# Mutating a minibinder against an L,D-transpeptidase

The target was an L,D-transpeptidase from Thermoleophilia, or possibly one domain of it.

Target sequence: MRPSRPITGGPTVLPVVGRATTKDGVHWLRVMLPGRPNGRSGWIKQRGTELTTTSWRLVVETARRRVLVYRDGRLVRTFTAIVGKPSTPTPEGRFFVEESVRMRPGSAGAPFALALSARSDVLQTFRGGPGQIALHGLANIGGTLGTAVSHGCVRLANRSIAWLSRRIVPGVPVTIRRKGRAAAARH

Starting binder sequence: MTKEEKLVNLLLKLAKRNNKPLIVNLHGHSDGFISALKKLTPEEYKKKFNRTDEDMEIVKEAYKVLEE

Co-folded model of the target and the binder:
């Protein structure tokens, strides 16, 4: 895995989902990996890495066309979103933010994008790229919030993506699912 | 237990207390827990990472371990 991101040059940051120590005393981290197949993980040596935490989690609810923002386990924001249409759906699974990108003003999806570890299940390539899923703005692309009309990306009001871009860093976990958790505390 | 092992265990304790996801910066890029302790005083760390007084009990233990 490359130590820096290809778009921004910022650090590669991965969620840690497990730890192990081998018989020779070497410490290992199980990390989420970007790209296909979606949801894969791998083992890297802990030596030479920098561990930390994040306060943030994101949940995309595709059936409800919204993004839930959690800080320290508490819901702090809900944003209405455009999600993928049924033929090119926003993929469901456990993902993370790969990069936070300030976009050029003329770009489709400006002013900001959070590029995710998720790739389209349907579009192996899209507009010359690898089918990477992102949360991004509406500038120069538009659409009606609350609809399912994209090719998989999650579009937000420009104020909403700007609010996220100031707070959400690489490595932040992103869960994409049809709808919210049922009243699990009752089970 | 090595110094690094002790520090990682204290980070895990902080993460569990606050239900915070654990993340890792790959080699050559750093703003991790141990690097932050080396760069900041406890007071600077508390302010930068918006830690509670309860969190700072664990963070202060981490500073002691770093000085071992």
């Amino acid at each position: 895995m490359r130590p820096s991101r290809p778009i921004t040059g910022g650090p590669t940051v991965l969620p840690v989902v497990g730890r192990a120590t081998t018989k020779d005393g070497v410490h290992w981290l199980r990390v989420m990996l970007p790209g296909r197949p979606n949801g894969r993980s791998g083992w890297i040596k802990q030596r030479g890495t920098e561990l930390t935490t994040t306060s943030w989690r994101l949940v995309v609810e595709t059936a409800r066309r919204r993004v839930l923002v959690y800080r320290d386990g508490r819901l702090v924001r809900t944003f209405t979103a455009i999600v993928g249409k049924p033929s090119t759906p926003t993929p469901e699974g456990r993902f993370f933010v790969e990069e936070s990108v300030r976009m050029r003003p003329g770009s489709a999806g400006a002013p900001f994008a959070l590029a995710l570890s998720a790739r389209s299940d349907v579009l192996q390539t899209f507009r010359g790229g690898p089918g990477q899923i992102a949360l991004h703005g509406l500038a120069n692309i538009g659409g009606t919030l609350g609809t399912a009309v994209s090719h998989g990306c999650v579009r937000l009001a420009n104020r909403s993506i700007a609010w996220l871009s100031r707070r959400i860093v690489p490595g932040v976990p992103v869960t994409i699912r049809r709808k919210g958790r049922a009243a699990a505390a009752r089970h | 237990m090595t110094k690094e092992e002790k520090l990682v265990n204290l980070l895990l304790k902080l993460a569990k207390r606050n239900n915070k996801p654990l993340i890792v910066n790959l080699h050559g890029h750093s703003d991790g827990f141990i690097s932050a302790l080396k760069k900041l005083t406890p007071e600077e760390y508390k302010k930068k990472f918006n830690r509670t007084d309860e969190d700072m009990e664990i963070v202060k233990e981490a500073y002691k371990v770093l000085e071992e």

All structures, and all gains, losses and neutral effects described here, were computed rather than measured.

## N25→S

With N25→S, the binder was predicted to hold the target more firmly. This strand position kept its backbone hydrogen bond to target E50 but stopped packing on target V13, while binder L26 lost contact with target L14. These losses did not explain the gain. The variant became the template, the best design so far and the basis for comparison.

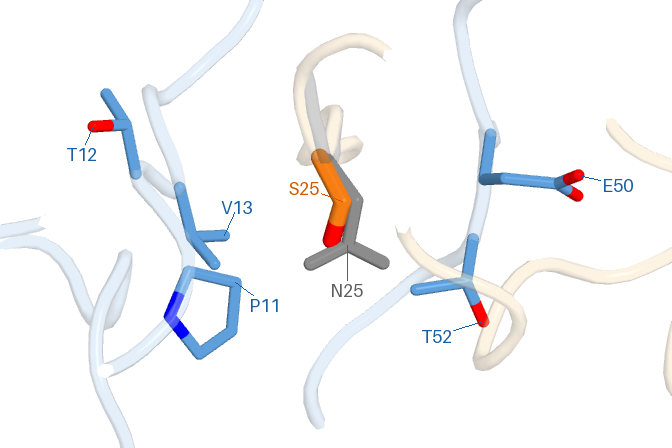
N25→S, with the old side chain gray, the new one orange, and target residues including V13 and E50 blue. Here and below, any dashes link polar atoms that lie close in one sampled model; the text goes by what most predictions agree on, which may be fewer bonds.

## S30→E

Under S30→E, the modeled interface became neither clearly stronger nor weaker. The loop serine had only grazed target E50, and glutamate found no lasting partner. Although the backbone of binder D31 gained a hydrogen bond to target T52, the mutation was not kept.

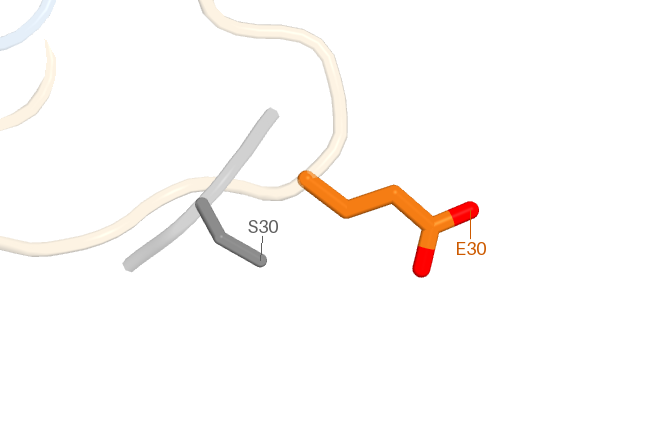
S30→E, with the old binder laid onto the new pose and no target residue near enough to draw.

## E4→R

Modeling suggested that, upon E4→R, the binder lost affinity for the target. In the first helix, glutamate had scarcely reached target Q46, whereas arginine hydrogen-bonded to the backbone of target T49. Binder L26 also regained contact with target L14. The contacts left the decline unexplained, and E4 stayed.

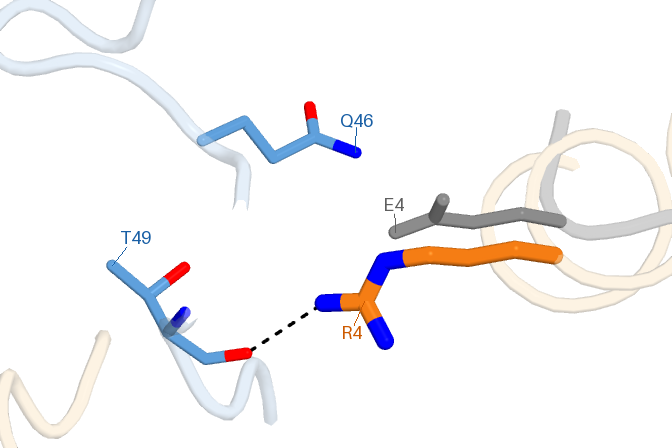
E4→R beside target Q46 and T49.

## E5→T/N9→Q/V24→L

With E5→T/N9→Q/V24→L, the binder was expected to hold the target about as firmly. Threonine still packed on target H27 but lacked glutamate's hydrogen bond, and position 9 remained out of steady contact. On the strand, leucine preserved the backbone bond to target L14 while trading packing on target L14, L29 and T49 for V31 and I44. This hydrophobic patch apparently tolerated a larger aliphatic residue, though opposing effects could have canceled. The template was unchanged.

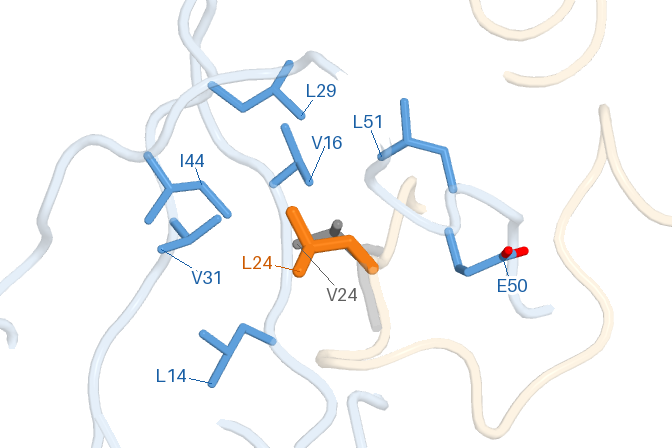
V24→L among target L14, V16, L29, V31, I44 and L51.

## V24→P

Under V24→P, the predicted interface became much weaker, and the binder could not be placed reliably. Valine had paired its backbone with target L14 and packed among target L14, V16, L29, T49 and L51. Proline lacks an amide hydrogen and constrains the backbone, so it probably disrupted the strand pairing. The variant was discarded.

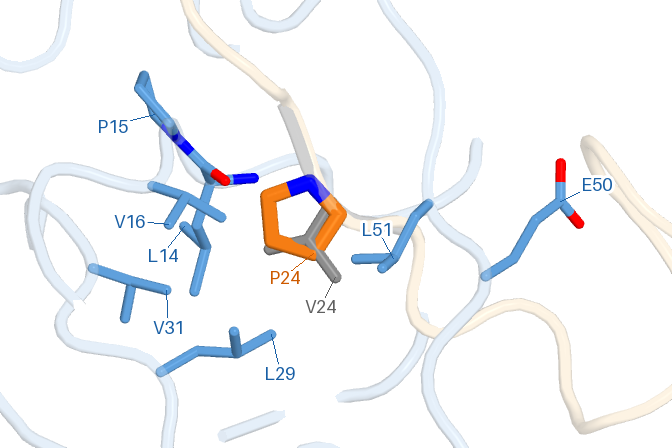
V24→P with target L14, P15, V16 and L51.

## L11→V/L22→Y/V24→E

Modeling suggested that, upon L11→V/L22→Y/V24→E, the binder lost much of its affinity. No dependable bound arrangement emerged, and the template stood. All three original side chains had packed on target L51. Placing a carboxylate in the hydrophobic site around binder position 24 was a plausible cause, but its effect could not be separated from the other mutations.

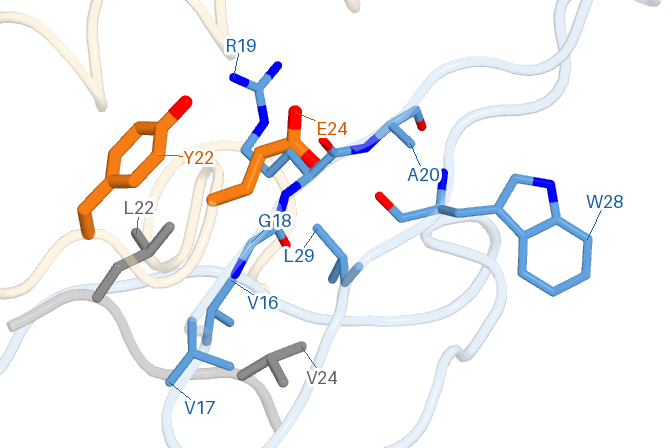
V24→E and L22→Y laid onto the earlier design's pose, near target V16, R19 and L29.

## A15→L/L22→I/S25→N

With A15→L/L22→I/S25→N, the binder was predicted to hold the target far less firmly. The enlarged helix residue 15 reached target L51, T52 and T53, but binder positions 8, 11 and 22 all lost contact with L51. The new leucine may have displaced its neighbors, or β-branched isoleucine may have fitted poorly. S25→N also reversed an earlier gain. None of the mutations was kept.

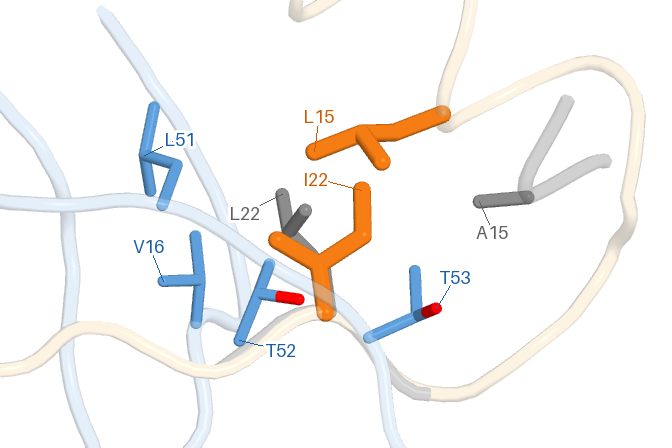
L22→I and A15→L with target V16, L51, T52 and T53.

## N19→D

Under N19→D, the computed interface became stronger. Asparagine had made no steady contact from this loop, whereas aspartate formed a salt bridge and a backbone hydrogen bond with target R57. Adding a complementary charge with little change in size probably accounted for the gain. Elsewhere, binder N18 met target D72 and binder R51 hydrogen-bonded to target T53, while binder K20 lost its bond to target S55. This variant became the template.

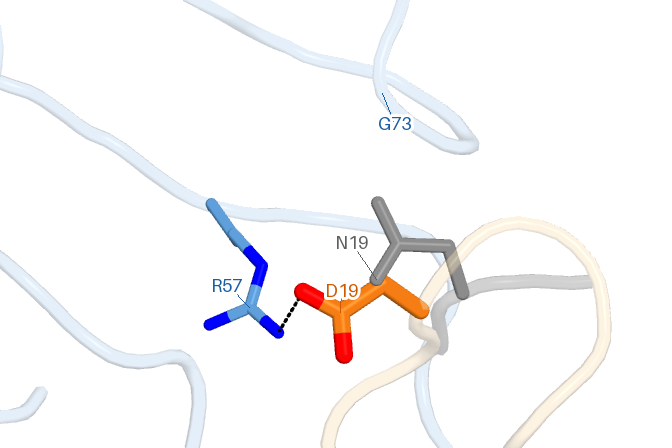
N19→D beside target R57 and G73.

## P21→R/L22→N/L26→E

Modeling suggested that, upon P21→R/L22→N/L26→E, the binder's affinity fell sharply, leaving no trustworthy placement on the target. Proline had packed on target T54, R57 and P173, L22 on target V16 and L51, and L26 on target M1 and T12. Polar replacements likely stripped nonpolar packing from both ends of the strand, although no single mutation could be blamed. The template was retained.

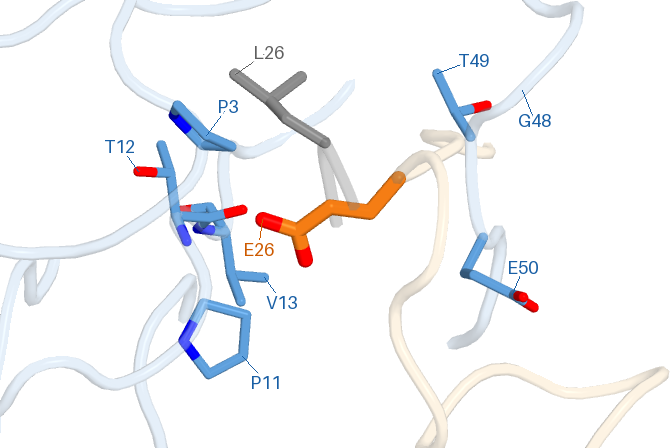
L26→E laid onto the earlier design's pose, near target P3, P11, T12 and V13.

## P21→Y/H27→K/R51→K

With P21→Y/H27→K/R51→K, the binder was expected to hold the target much less firmly. Tyrosine kept proline's contacts, adding packing on target W56 and a hydrogen bond to target R57. Binder position 27 shifted from target P3 to S4 and P11. However, binder D19 lost its bonds to R57, and binder K51 lacked arginine's bond to target T53. Tyrosine may have competed with D19 for R57, but this was not isolated. The variant was set aside.

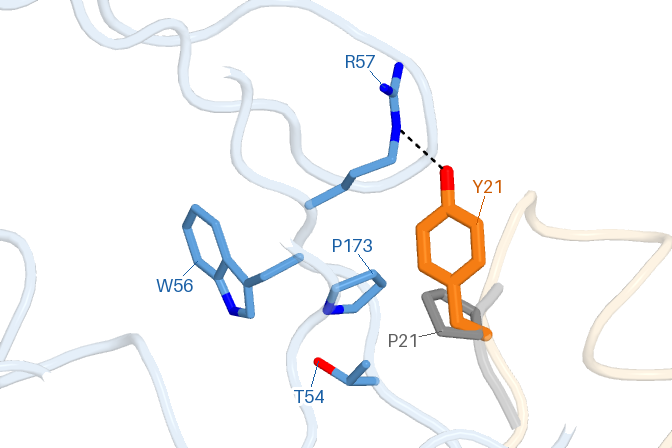
P21→Y with target T54, W56, R57 and P173.

## N18→R

Under N18→R, the modeled interface became weaker. Asparagine at the end of the first helix had rested against target D72. Arginine instead lay near target R74, and binder D19 lost its backbone bond to target R57. Repulsion between positive charges may have unsettled the adjoining loop, and N18 was retained.

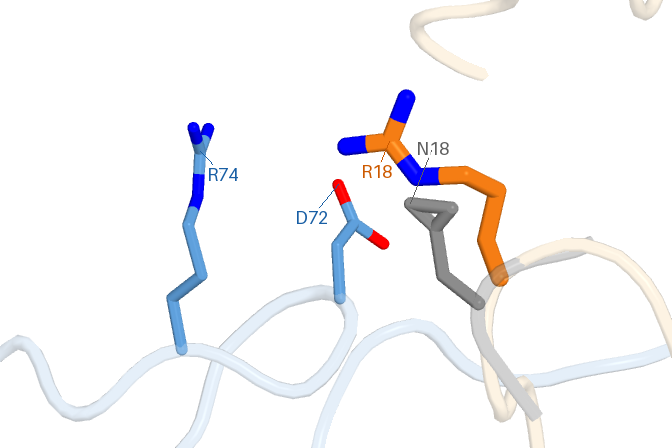
N18→R beside target D72 and R74.

## K20→D/L26→I/H27→G

Modeling suggested that, upon K20→D/L26→I/H27→G, the binder gained affinity for the target. Position 20 added packing on target T54, although its salt bridge with target D72 gave way to an encounter between like charges. Isoleucine kept the backbone bond to target T12 and packed on target M1 and P3, while glycine largely withdrew from P3. Binder L11 reached target T53, binder D19 settled against target G73, and the backbone of binder G32 bonded to target E50. These adjustments may have outweighed the lost salt bridge. The mutations entered the template together, their separate contributions unknown.

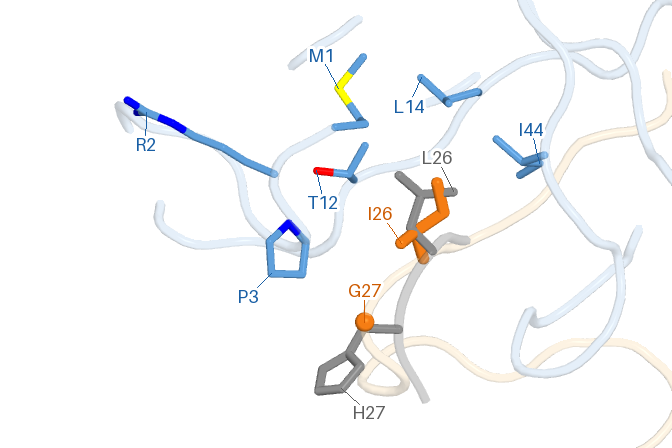
L26→I and H27→G with target M1, P3, T12 and L14.

## D19→N/P21→Y/I23→M

With D19→N/P21→Y/I23→M, the binder was predicted to hold the target less firmly. Position 19 lost contact with target G73, tyrosine again hydrogen-bonded to target R57, and methionine kept isoleucine's partners. Binder G32 lost its bond to target E50. Undoing the favorable N19→D mutation plausibly contributed, though the other changes could also have mattered. The template stood.

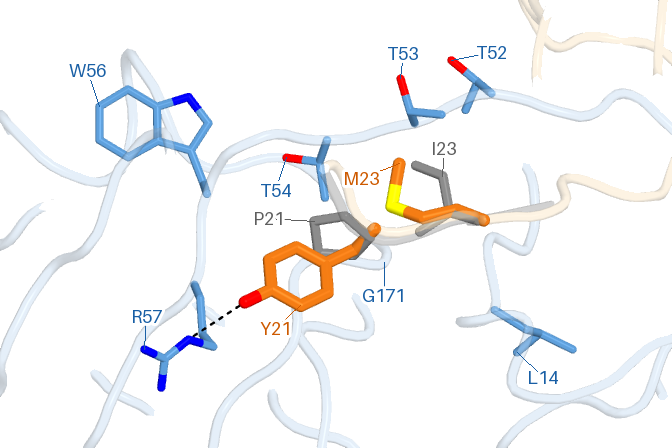
I23→M and P21→Y with target T52, T53, T54, R57 and G171.

## F33→E

Under F33→E, the computed interface became far weaker. In the second helix, phenylalanine had made a backbone hydrogen bond with the backbone of target L51. Glutamate instead packed on and bonded to target T52, and binder G32 lost its bond to target E50. The mutation probably shifted this segment out of its backbone pairing, and it was rejected.

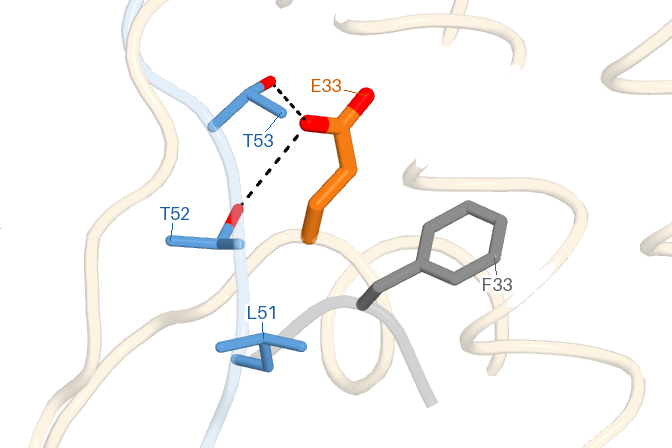
F33→E beside target L51, T52 and T53.

## G32→S

Modeling suggested that, upon G32→S, the binder lost a great deal of affinity. Serine packed on target E50 and hydrogen-bonded to it, but glycine's backbone bond to E50 disappeared, as did the bond from binder S35. The loop may have needed glycine's small size or conformational freedom to approach that carboxylate. G32 was kept.

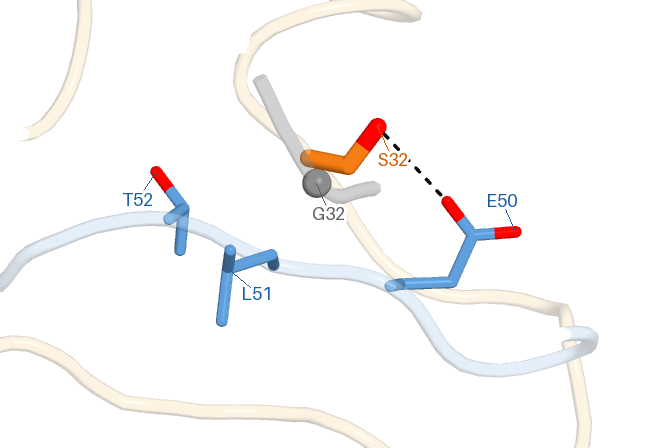
G32→S beside target E50, L51 and T52.

## L11→F/L22→I/I23→M

With L11→F/L22→I/I23→M, the binder was expected to hold the target far less firmly. Phenylalanine kept leucine's partners, but position 22 lost target L51 and position 23 lost target T53. Binder D19, D20 and G32 also lost contact with target G73, T54 and E50, respectively. Since all three replacements were hydrophobic, shape was the likely problem. The variant was not adopted.

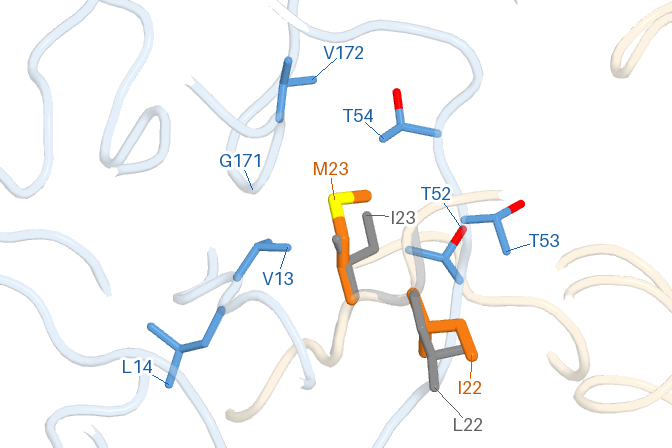
I23→M and L22→I with target V13, T52, T53, T54 and G171.

## The resulting design: N19→D/K20→D/N25→S/L26→I/H27→G

The best design was the template established by K20→D/L26→I/H27→G, which also carried N25→S and N19→D. It was predicted to bind far better than the starting design, and its interface was modeled with confidence.

Final binder sequence: MTKEEKLVNLLLKLAKRNDDPLIVSIGGHSDGFISALKKLTPEEYKKKFNRTDEDMEIVKEAYKVLEE

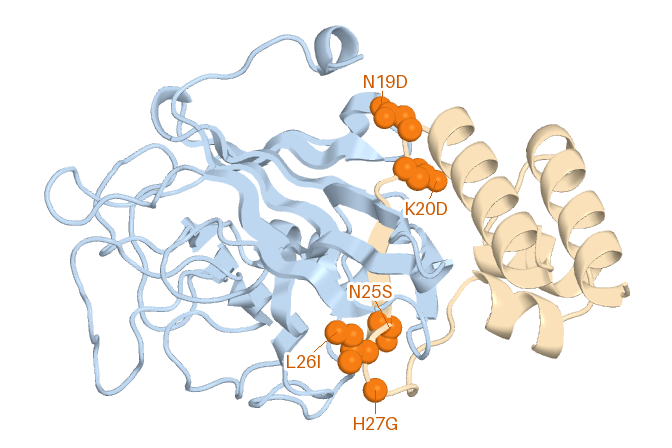
The whole final complex, with the target pale blue, the binder pale orange, and side chains that differ from the start as orange spheres.

## What the predictions favored

The predictions favored a binder whose residues 21–26 paired through the backbone with target T12, L14 and V16 on one side and E50, T52 and T54 on the other. Nonpolar side chains supported this pairing: binder P21 against target P173, L22 and V24 against target V16 and L51, I23 against target V13 and T52–T54, and I26 against target M1 and P3. Binder V8 and L11 further covered target L51. Serine was preferred to asparagine at binder position 25, and leucine appeared tolerable at 24.

Beside the strand, aspartate was favored at binder position 19, although its initial salt bridge to target R57 was not among the final contacts. Binder G32, F33 and S35 supplied hydrogen bonds to target E50 and L51, and the predictions favored keeping the glycine and phenylalanine.

The single changes to avoid in the binder were proline at 24, serine at 32, glutamate at 33, and arginine at 4 or 18. Polar replacements of the strand's hydrophobic residues, along with L22→I, I23→M and P21→Y, were also suspect, but appeared only in combinations. New side-chain contacts were generally a poor exchange for backbone hydrogen bonds or the existing packing around target L51.